Designing a three-helix minibinder against a fungal glutathione S-transferase domain

The chemical problem here is a mostly greasy surface with charges set into it. The target is the glutathione S-transferase UstS-like C-terminal domain-containing protein from Herpotrichiellaceae. The chosen site combines nonpolar and aromatic side chains from several helices with acidic and basic groups, so a binder must cover the first without stranding its own charges, and pair with the second. Every structure and every outcome described here is computed: each is a prediction from a model, not a laboratory measurement.

Target sequence: MDSRKIADVLESEYPDPALHLESPYQARIEALVGKLLGQIMPIFVPLVPKVFLNPASQKYYVPSRETSLGMALDEYHKGADQALDQARPTIKQIGDMLDENASGPYLQGQEPCYADFIVVSWIRMMDGLGWAETFLACDGGQQIKRLYEASAKWLERDSY

Starting binder, 91 residues: SDNTEIKVQILMRVFRFLATGPFDPDEFRSFLERLKGYKGVSPKVLKKLLKIVMKAVAKENPGEPLPDAKEVADEFMEELSEEEEEEEEEN

Predicted structure:
């Protein structure tokens, strides 16, 4: 998943305050969260239709995904615990990166950057699916929780 | 009017949309309406974002037909163009 072009547009149109797309953390976080999403598909793909999609969308999504996966979504979801175990090192790597600048909750310390909000976007999605507590209990989860809580002021008017 | 909030809100919605698979025309319509609802986001910015998202949709679904998604995108772009014209006439 490549959200870099979205961020480029946003920084061009809304340059102040800057969110430091040039940060060395940007490419590192894009890689880790991309890997994480691939690892945890058995967790979230089966939950998306009943949590995020209306009935018309479910009628499209479910057959489409079951064809691609070669199995029913309920069967795929049985891999959720194994998927979580496979993802634990990736979650820890994200948490360790957040610890590199311990002066504040963000990757660069006291000021947020786009890389922080890629992580926030991921955990916010998991929270909507009812899985935030599970992910935040992993190694690295405390640092991600601190980031998520520090970001709450930008999430208050979200109709997500 | 905090520009950080605008950036985060748009990023979160694009993230979820692309992560869940953007092949569903009804979910795509809902996504576009949410983007349109953000105060302070101009039709020009929305057009740029839509172009990027549609390219990502096509990349992630190279063999799938997306005719209803394209139709929804075309209607959305037309609405944004009409809004730009109305704003220019009110100047």
């Amino acid at each position: 998943m490549d959200s870099r072009k979205i961020a480029d547009v946003l920084e061009s149109e809304y340059p102040d305050p800057a969110l430091h797309l040039e940060s060395p953390y940007q490419a590192r976080i894009e890689a880790l969260v991309g890997k994480l999403l691939g690892q945890i598909m058995p967790i979230f793909v089966p939950l998306v239709p009943k949590v995020f999609l209306n009935p018309a969308s479910q009628k499209y999504y479910v057959p489409s995904r079951e064809t691609s996966l070669g199995m029913a979504l309920d069967e795929y979801h049985k891999g959720a615990d194994q998927a979580l175990d496979q993802a634990r090192p990736t979650i820890k790597q994200i948490g360790d990166m957040l610890d590199e600048n311990a002066s504040g909750p963000y990757l660069q310390g006291q000021e947020p950057c786009y890389a922080d909000f890629i992580v926030v976007s991921w955990i916010r999605m998991m929270d909507g699916l009812g899985w935030a507590e599970t992910f935040l209990a992993c190694d690295g989860g405390q640092q991600i929780k601190r980031l998520y809580e520090a970001s709450a002021k930008w999430l208050e008017r979200d109709s997500y | 009017s905090d520009n950080t909030e605008i950036k985060v809100q748009i990023l979160m919605r694009v993230f979820r949309f692309l992560a869940t698979g953007p092949f569903d025309p009804d979910e795509f319509r809902s996504f576009l309406e949410r983007l349109k609802g953000y105060k302070g986001v101009s039709p020009k910015v929305l057009k740029k974002l839509l172009k990027i998202v549609m390219k990502a949709v096509a990349k992630e679904n190279p063999g799938e037909p997306l005719p209803d998604a394209k139709e929804v995108a075309d209607e959305f772009m037309e609405e944004l163009s009409e809004e730009e014209e109305e704003e220019e006439e009110e100047n």

On the target, I6, V9, L10, L37, F52, F117 and W154 supply much of the nonpolar surface, while E11, E13, K5 and R65 supply charge. The binder's helix 1 lies along much of this site, helix 3 meets the target's first helix, and the start of helix 2 sits near target L53 and S57. Each round tested three mutations together on the parent sequence, the best design so far.

1. Round 1 combined F15Q and L49F, in helices 1 and 3, with D24W in the loop between helices 1 and 2. The calculation disfavored the set, so the starting design remained the parent sequence. Binder F15 had packed against target M1, V33, L37, S121, W122 and M125; Q15 kept only a hydrogen bond to S121 and a contact with S3. W24 gave up a hydrogen bond to target S57 but reached Y60, and F49 added L10 to its contacts with I6 and V9. A likely reason for the loss is the polar amide replacing an aromatic ring in largely nonpolar surroundings, though the mutations were not separated.

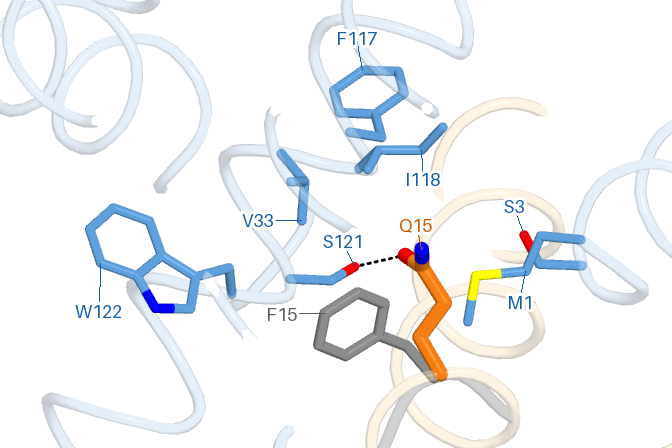
Binder mutation F15Q, with the old side chain in gray, the new one in orange and target residues including V33, S121 and W122 in blue. The close-ups each come from a single predicted structure, whose polar contacts are dashed; the text counts only contacts that most of the models share.

2. Round 2 brought D26S and E27F at the start of helix 2, and K44R in helix 3. Predicted binding was stronger, and all three mutations entered the parent sequence. Binder E27 had rested its charged side chain against target L53; F27 meets the same leucine with an aromatic ring. R44 formed a salt bridge with target E13, where K44 had only come near it. S26 made just light contact with N54, A56 and S57. Better-matched polarity at 27 and charge pairing at 44 may both have helped, but the round cannot divide the credit.

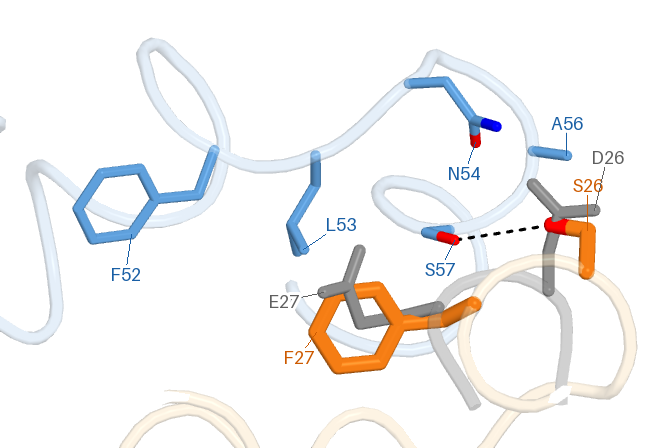
Binder mutations E27F and D26S beside target L53, N54 and S57.

3. Round 3 introduced L18D in helix 1, with V45I and E60Q in helix 3. The set came out behind in the prediction, and the parent sequence stood. Binder L18 had touched target M1; D18 instead sat close to target D2, and this repulsion between like charges is a plausible cause. I45 kept the contact with target E13 and added Y14, while Q60 only grazed D2. Elsewhere, binder R13 lost its salt bridge to target D158.

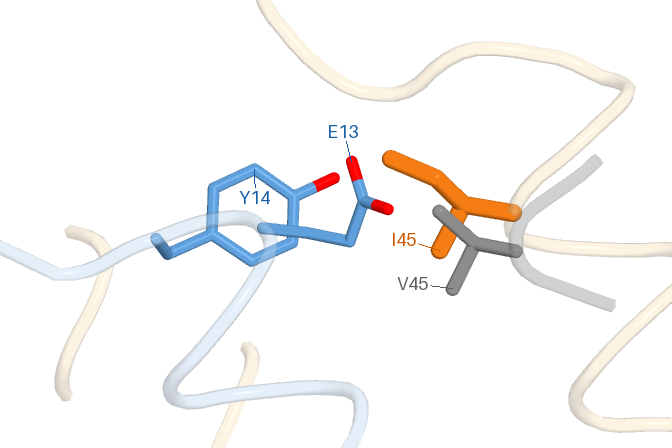
Binder mutation V45I beside target E13 and Y14.

4. Round 4 paired V8Y in helix 1 with P22F in the loop after it and S26Y in helix 2. Predicted binding was far weaker, so nothing was carried forward. Binder V8 had nestled against target F117 and W154. Y8 touched those two and also P17, L19 and P112, but the whole binder moved in the model. F22 lost the proline's contacts with target L53 and Y61, Y26 found no partner, and N3 lost its hold on Y14 and D16. The added bulk may not fit the original arrangement, although the round does not show which residue was responsible.

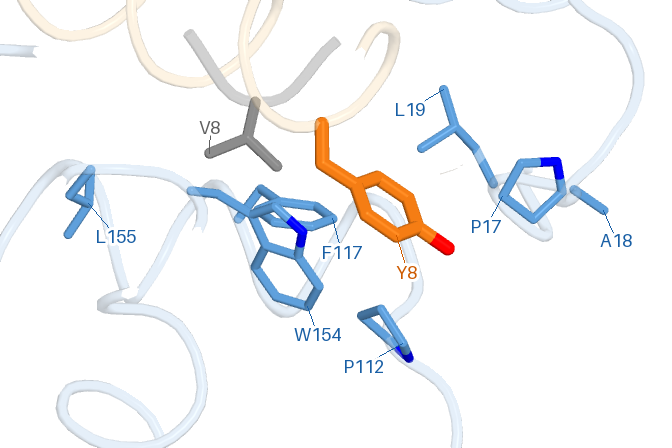
Binder mutation V8Y near target P17, P112, F117 and W154.

5. Round 5 tried L11M and M12L, neighbors in helix 1, together with F27Y in helix 2. The prediction hardly moved, and the parent sequence was kept. M11 held on to target F117 and added Y114; L12 kept the contacts of M12 with S121, R124 and L155. Y27 still covered L53, and its backbone hydrogen-bonded to target S57. These swaps largely preserve size and nonpolar character, which fits the flat result.

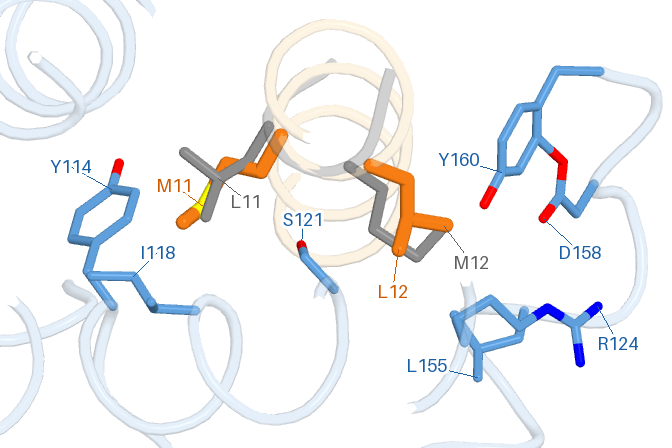
Binder mutations M12L and L11M near target Y114, S121, R124 and L155.

6. Round 6 placed two basic residues side by side in helix 1, V8K and Q9R, and added S26A in helix 2. The combination was predicted to impair binding severely, and it was dropped. K8 still lay against target F117 and W154 and also reached P112, while the R9 side chain hydrogen-bonded to the backbone of K153. Yet the binder shifted, and N3 again lost its contacts with Y14 and D16. A charged lysine among nonpolar and aromatic neighbors is a reasonable suspect, but R9 changed at the same time.

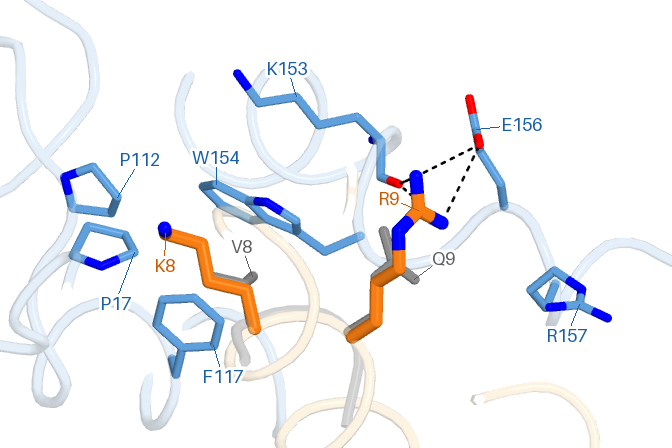
Binder mutations Q9R and V8K near target P112, F117, K153 and W154, with the old binder laid onto the new pose.

7. Round 7 changed three helix 1 positions: T4M, M12T and L18F. It came out ahead in the prediction, and all three became part of the parent sequence. Binder T4 had touched target L19, F117 and W154; M4 kept these and added P17. T12 retained only S121, losing R124 and L155, and F18 gave up the contact with M1. The longer nonpolar side chain at 4 is the clearest local gain, so it probably contributed, though it was not tested alone.

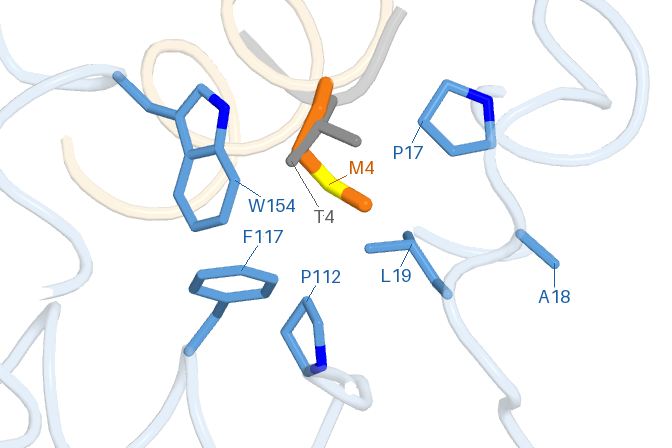
Binder mutation T4M near target P17, L19, F117 and W154.

8. Round 8 joined A19V in helix 1 to S30A in helix 2 and L49M in helix 3. The model scored this as a predicted loss, leaving the parent sequence unchanged. V19 actually gained target L37 and F44 while keeping M125. M49, however, lost V9 and kept only I6, and A30 dropped a light contact with N54. Binder I6, F15 and T20 also each lost a neighbor. The extra contacts at 19 evidently did not make up for the rest, and their cost, if any, is unclear.

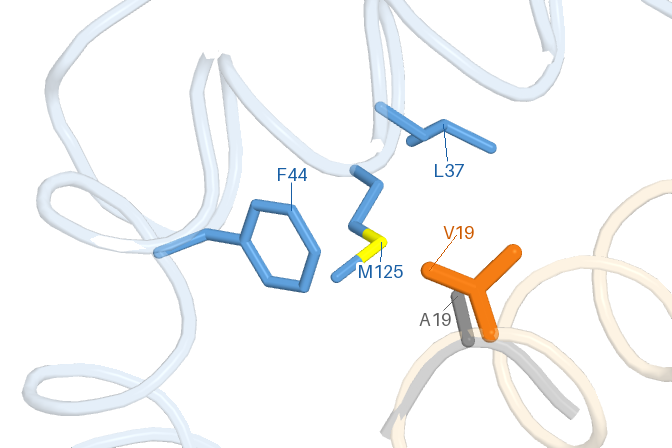
Binder mutation A19V beside target L37, F44 and M125.

9. Round 9 put P22A in the first loop and A56E and E60K in helix 3. Predicted binding was essentially unchanged, and the parent sequence stayed. Binder P22 had touched target L53, Y60 and Y61; A22 kept only L53. E56 came close to target D2, an unfavorable pairing of like charges, while K60 touched nothing consistently. The contacts alone would suggest a small loss, which the calculation did not show.

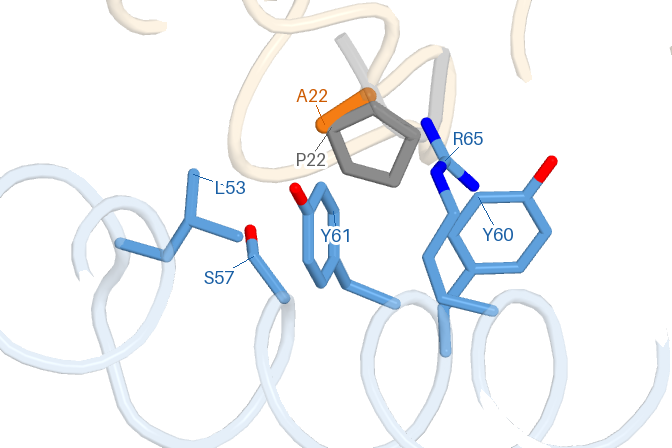
Binder mutation P22A near target L53, Y60 and Y61.

10. Round 10 tested V8A in helix 1, S30D in helix 2 and I52T in helix 3. The calculation disfavored the trio, and it was set aside. A8 kept target F117 but lost W154 and L155. T52 met the same K5, I6 and V9 as the isoleucine had, with a more polar side chain, and D30 made only faint contacts around N54. Lost nonpolar surface at 8, and perhaps at 52, would account for the direction of the result.

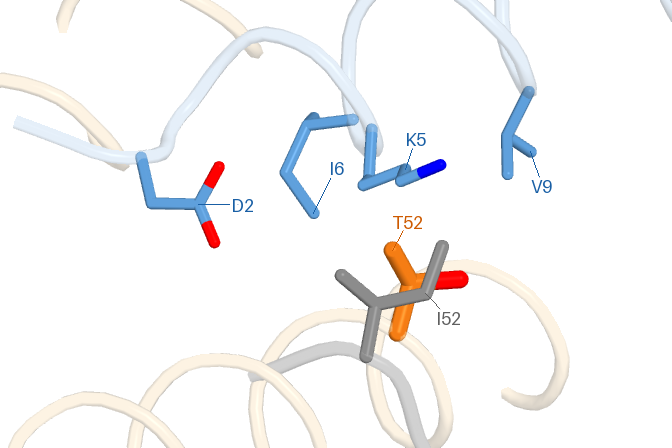
Binder mutation I52T near target K5, I6 and V9.

11. Round 11 consisted of E5D and F18Y in helix 1 and G37A near the end of helix 2. Predicted binding was weaker, so the parent sequence held. D5 still touched target W154, Y18 gained M1, D2 and S3, and A37 faced no target residue. Binder I6, T20 and P22 lost contacts with Y14, F52 and L53 respectively. The local contacts at the mutated positions do not explain the drop.

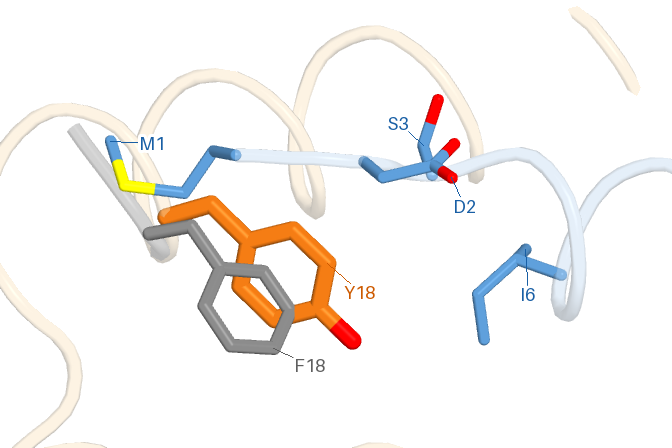
Binder mutation F18Y near target M1, D2 and S3.

12. Round 12 comprised T20I at the end of helix 1, G37D in helix 2 and V45I in helix 3. It fell behind in the prediction and was not adopted. I20 kept target V48 and F52, exchanged M125 for Y61, and retained its backbone hydrogen bond to R65. I45 matched the valine's contacts with E13 and Y14, and D37 met nothing. No single contact change accounts for the result.

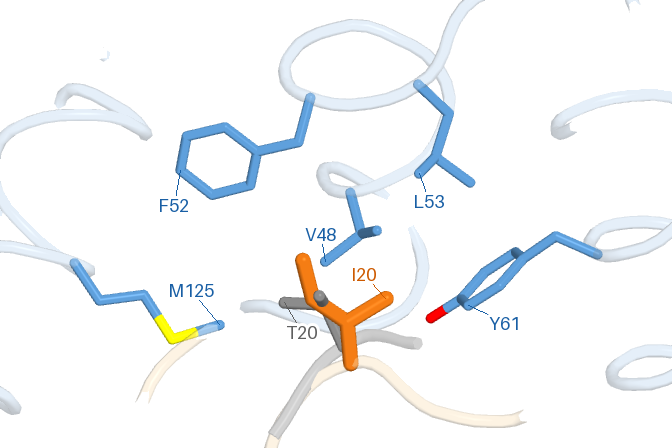
Binder mutation T20I near target V48, F52, Y61 and M125.

13. Round 13 returned to P22A, now with S30D in helix 2 and G37S near that helix's end. The outcome was a near tie, and the parent sequence was retained. A22 again kept target L53 and lost Y60 and Y61. D30 formed a hydrogen bond to target N54, and S37 stayed clear of the interface. The new polar contact may have offset the lost proline surface, but that is only a guess.

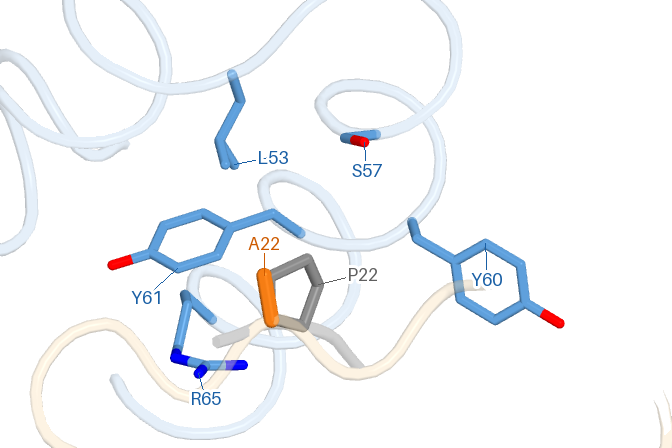
Binder mutation P22A near target L53, Y60 and Y61.

14. Round 14 used F15N and F18I in helix 1 and S42N in the loop before helix 3. Binding was predicted to be much weaker, and the parent sequence remained. N15 hydrogen-bonded to target S3, Y114 and S121, yet lost V33, L37, W122 and M125. I18 touched M1, and N42 gained a backbone hydrogen bond to Y14. As with glutamine in round 1, polar contacts probably could not repay the lost aromatic surface at 15.

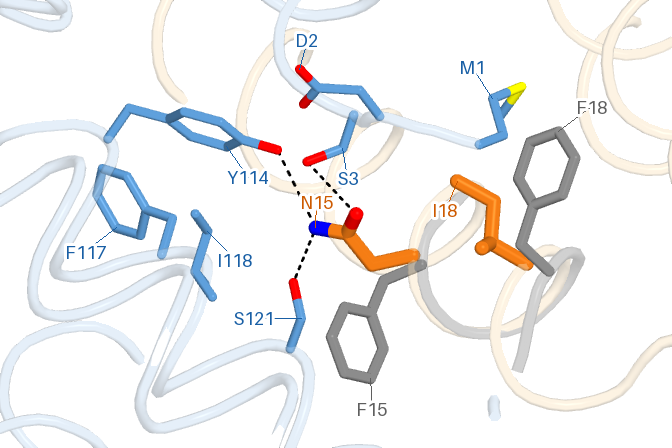
Binder mutations F15N and F18I near target M1, S3, Y114 and S121.

15. Round 15 set Q9E and F18E in helix 1 alongside R44L in helix 3. A large predicted loss followed, and none of the three was kept. E9 came close to target D158, which carries the same charge; E18 hydrogen-bonded to S3; and L44 lost the salt bridge to target E13. Binder G21 also lost its backbone hydrogen bond to R65. Added repulsion at 9 and a missing ion pair at 44 both fit the direction, but their shares are unknown.

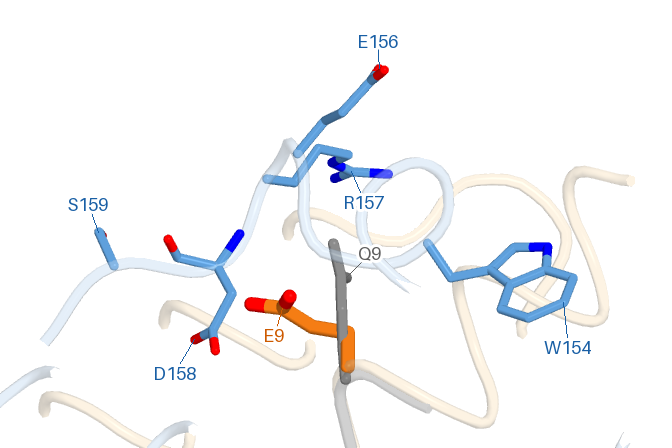
Binder mutation Q9E near target W154, R157 and D158.

The best design overall was therefore the round 7 sequence, which carries D26S, E27F and K44R plus T4M, M12T and L18F. It is predicted to bind better than the starting design.

Final binder: SDNMEIKVQILTRVFRFFATGPFDPSFFRSFLERLKGYKGVSPRVLKKLLKIVMKAVAKENPGEPLPDAKEVADEFMEELSEEEEEEEEEN

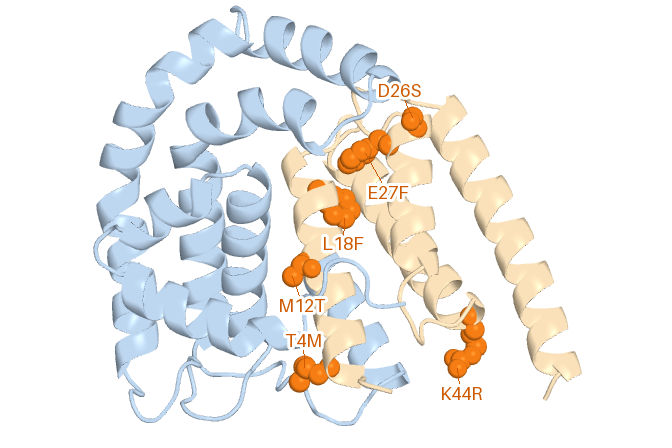
The whole final complex, with the target in pale blue, the binder in pale orange and the side chains that differ from the start as orange spheres.

What this target wants, as far as the predictions go, is a nonpolar helix 1 flanked by well-placed basic residues. At binder position 15, they favor phenylalanine against V33, L37, W122 and M125; both polar replacements sat in losing sets. At position 8, valine is the safest choice against F117 and W154, since tyrosine, lysine and alanine all came with losses. Methionine at 4 and phenylalanine at 27 arrived with gains, and tyrosine at 27 looked tolerable.

Charge should answer charge. Arginine at 44 pairs with target E13, and its replacement by leucine accompanied a large loss. K7 and K48 form modelled salt bridges with E11 and E13 and were never varied, so keeping them is prudent rather than proven. Acidic residues at 18, near D2, and at 9, near D158, are best avoided; arginine at 9 also appeared in a poor set. Position 22 seems more forgiving, as alanine twice left the prediction level, though phenylalanine there was part of a large loss. Finally, more contacts did not guarantee a better prediction: tyrosine at 8, valine at 19 and tyrosine at 18 all gained neighbors in sets that fell behind. Because mutations always came in threes, each of these lessons is a lead to test singly.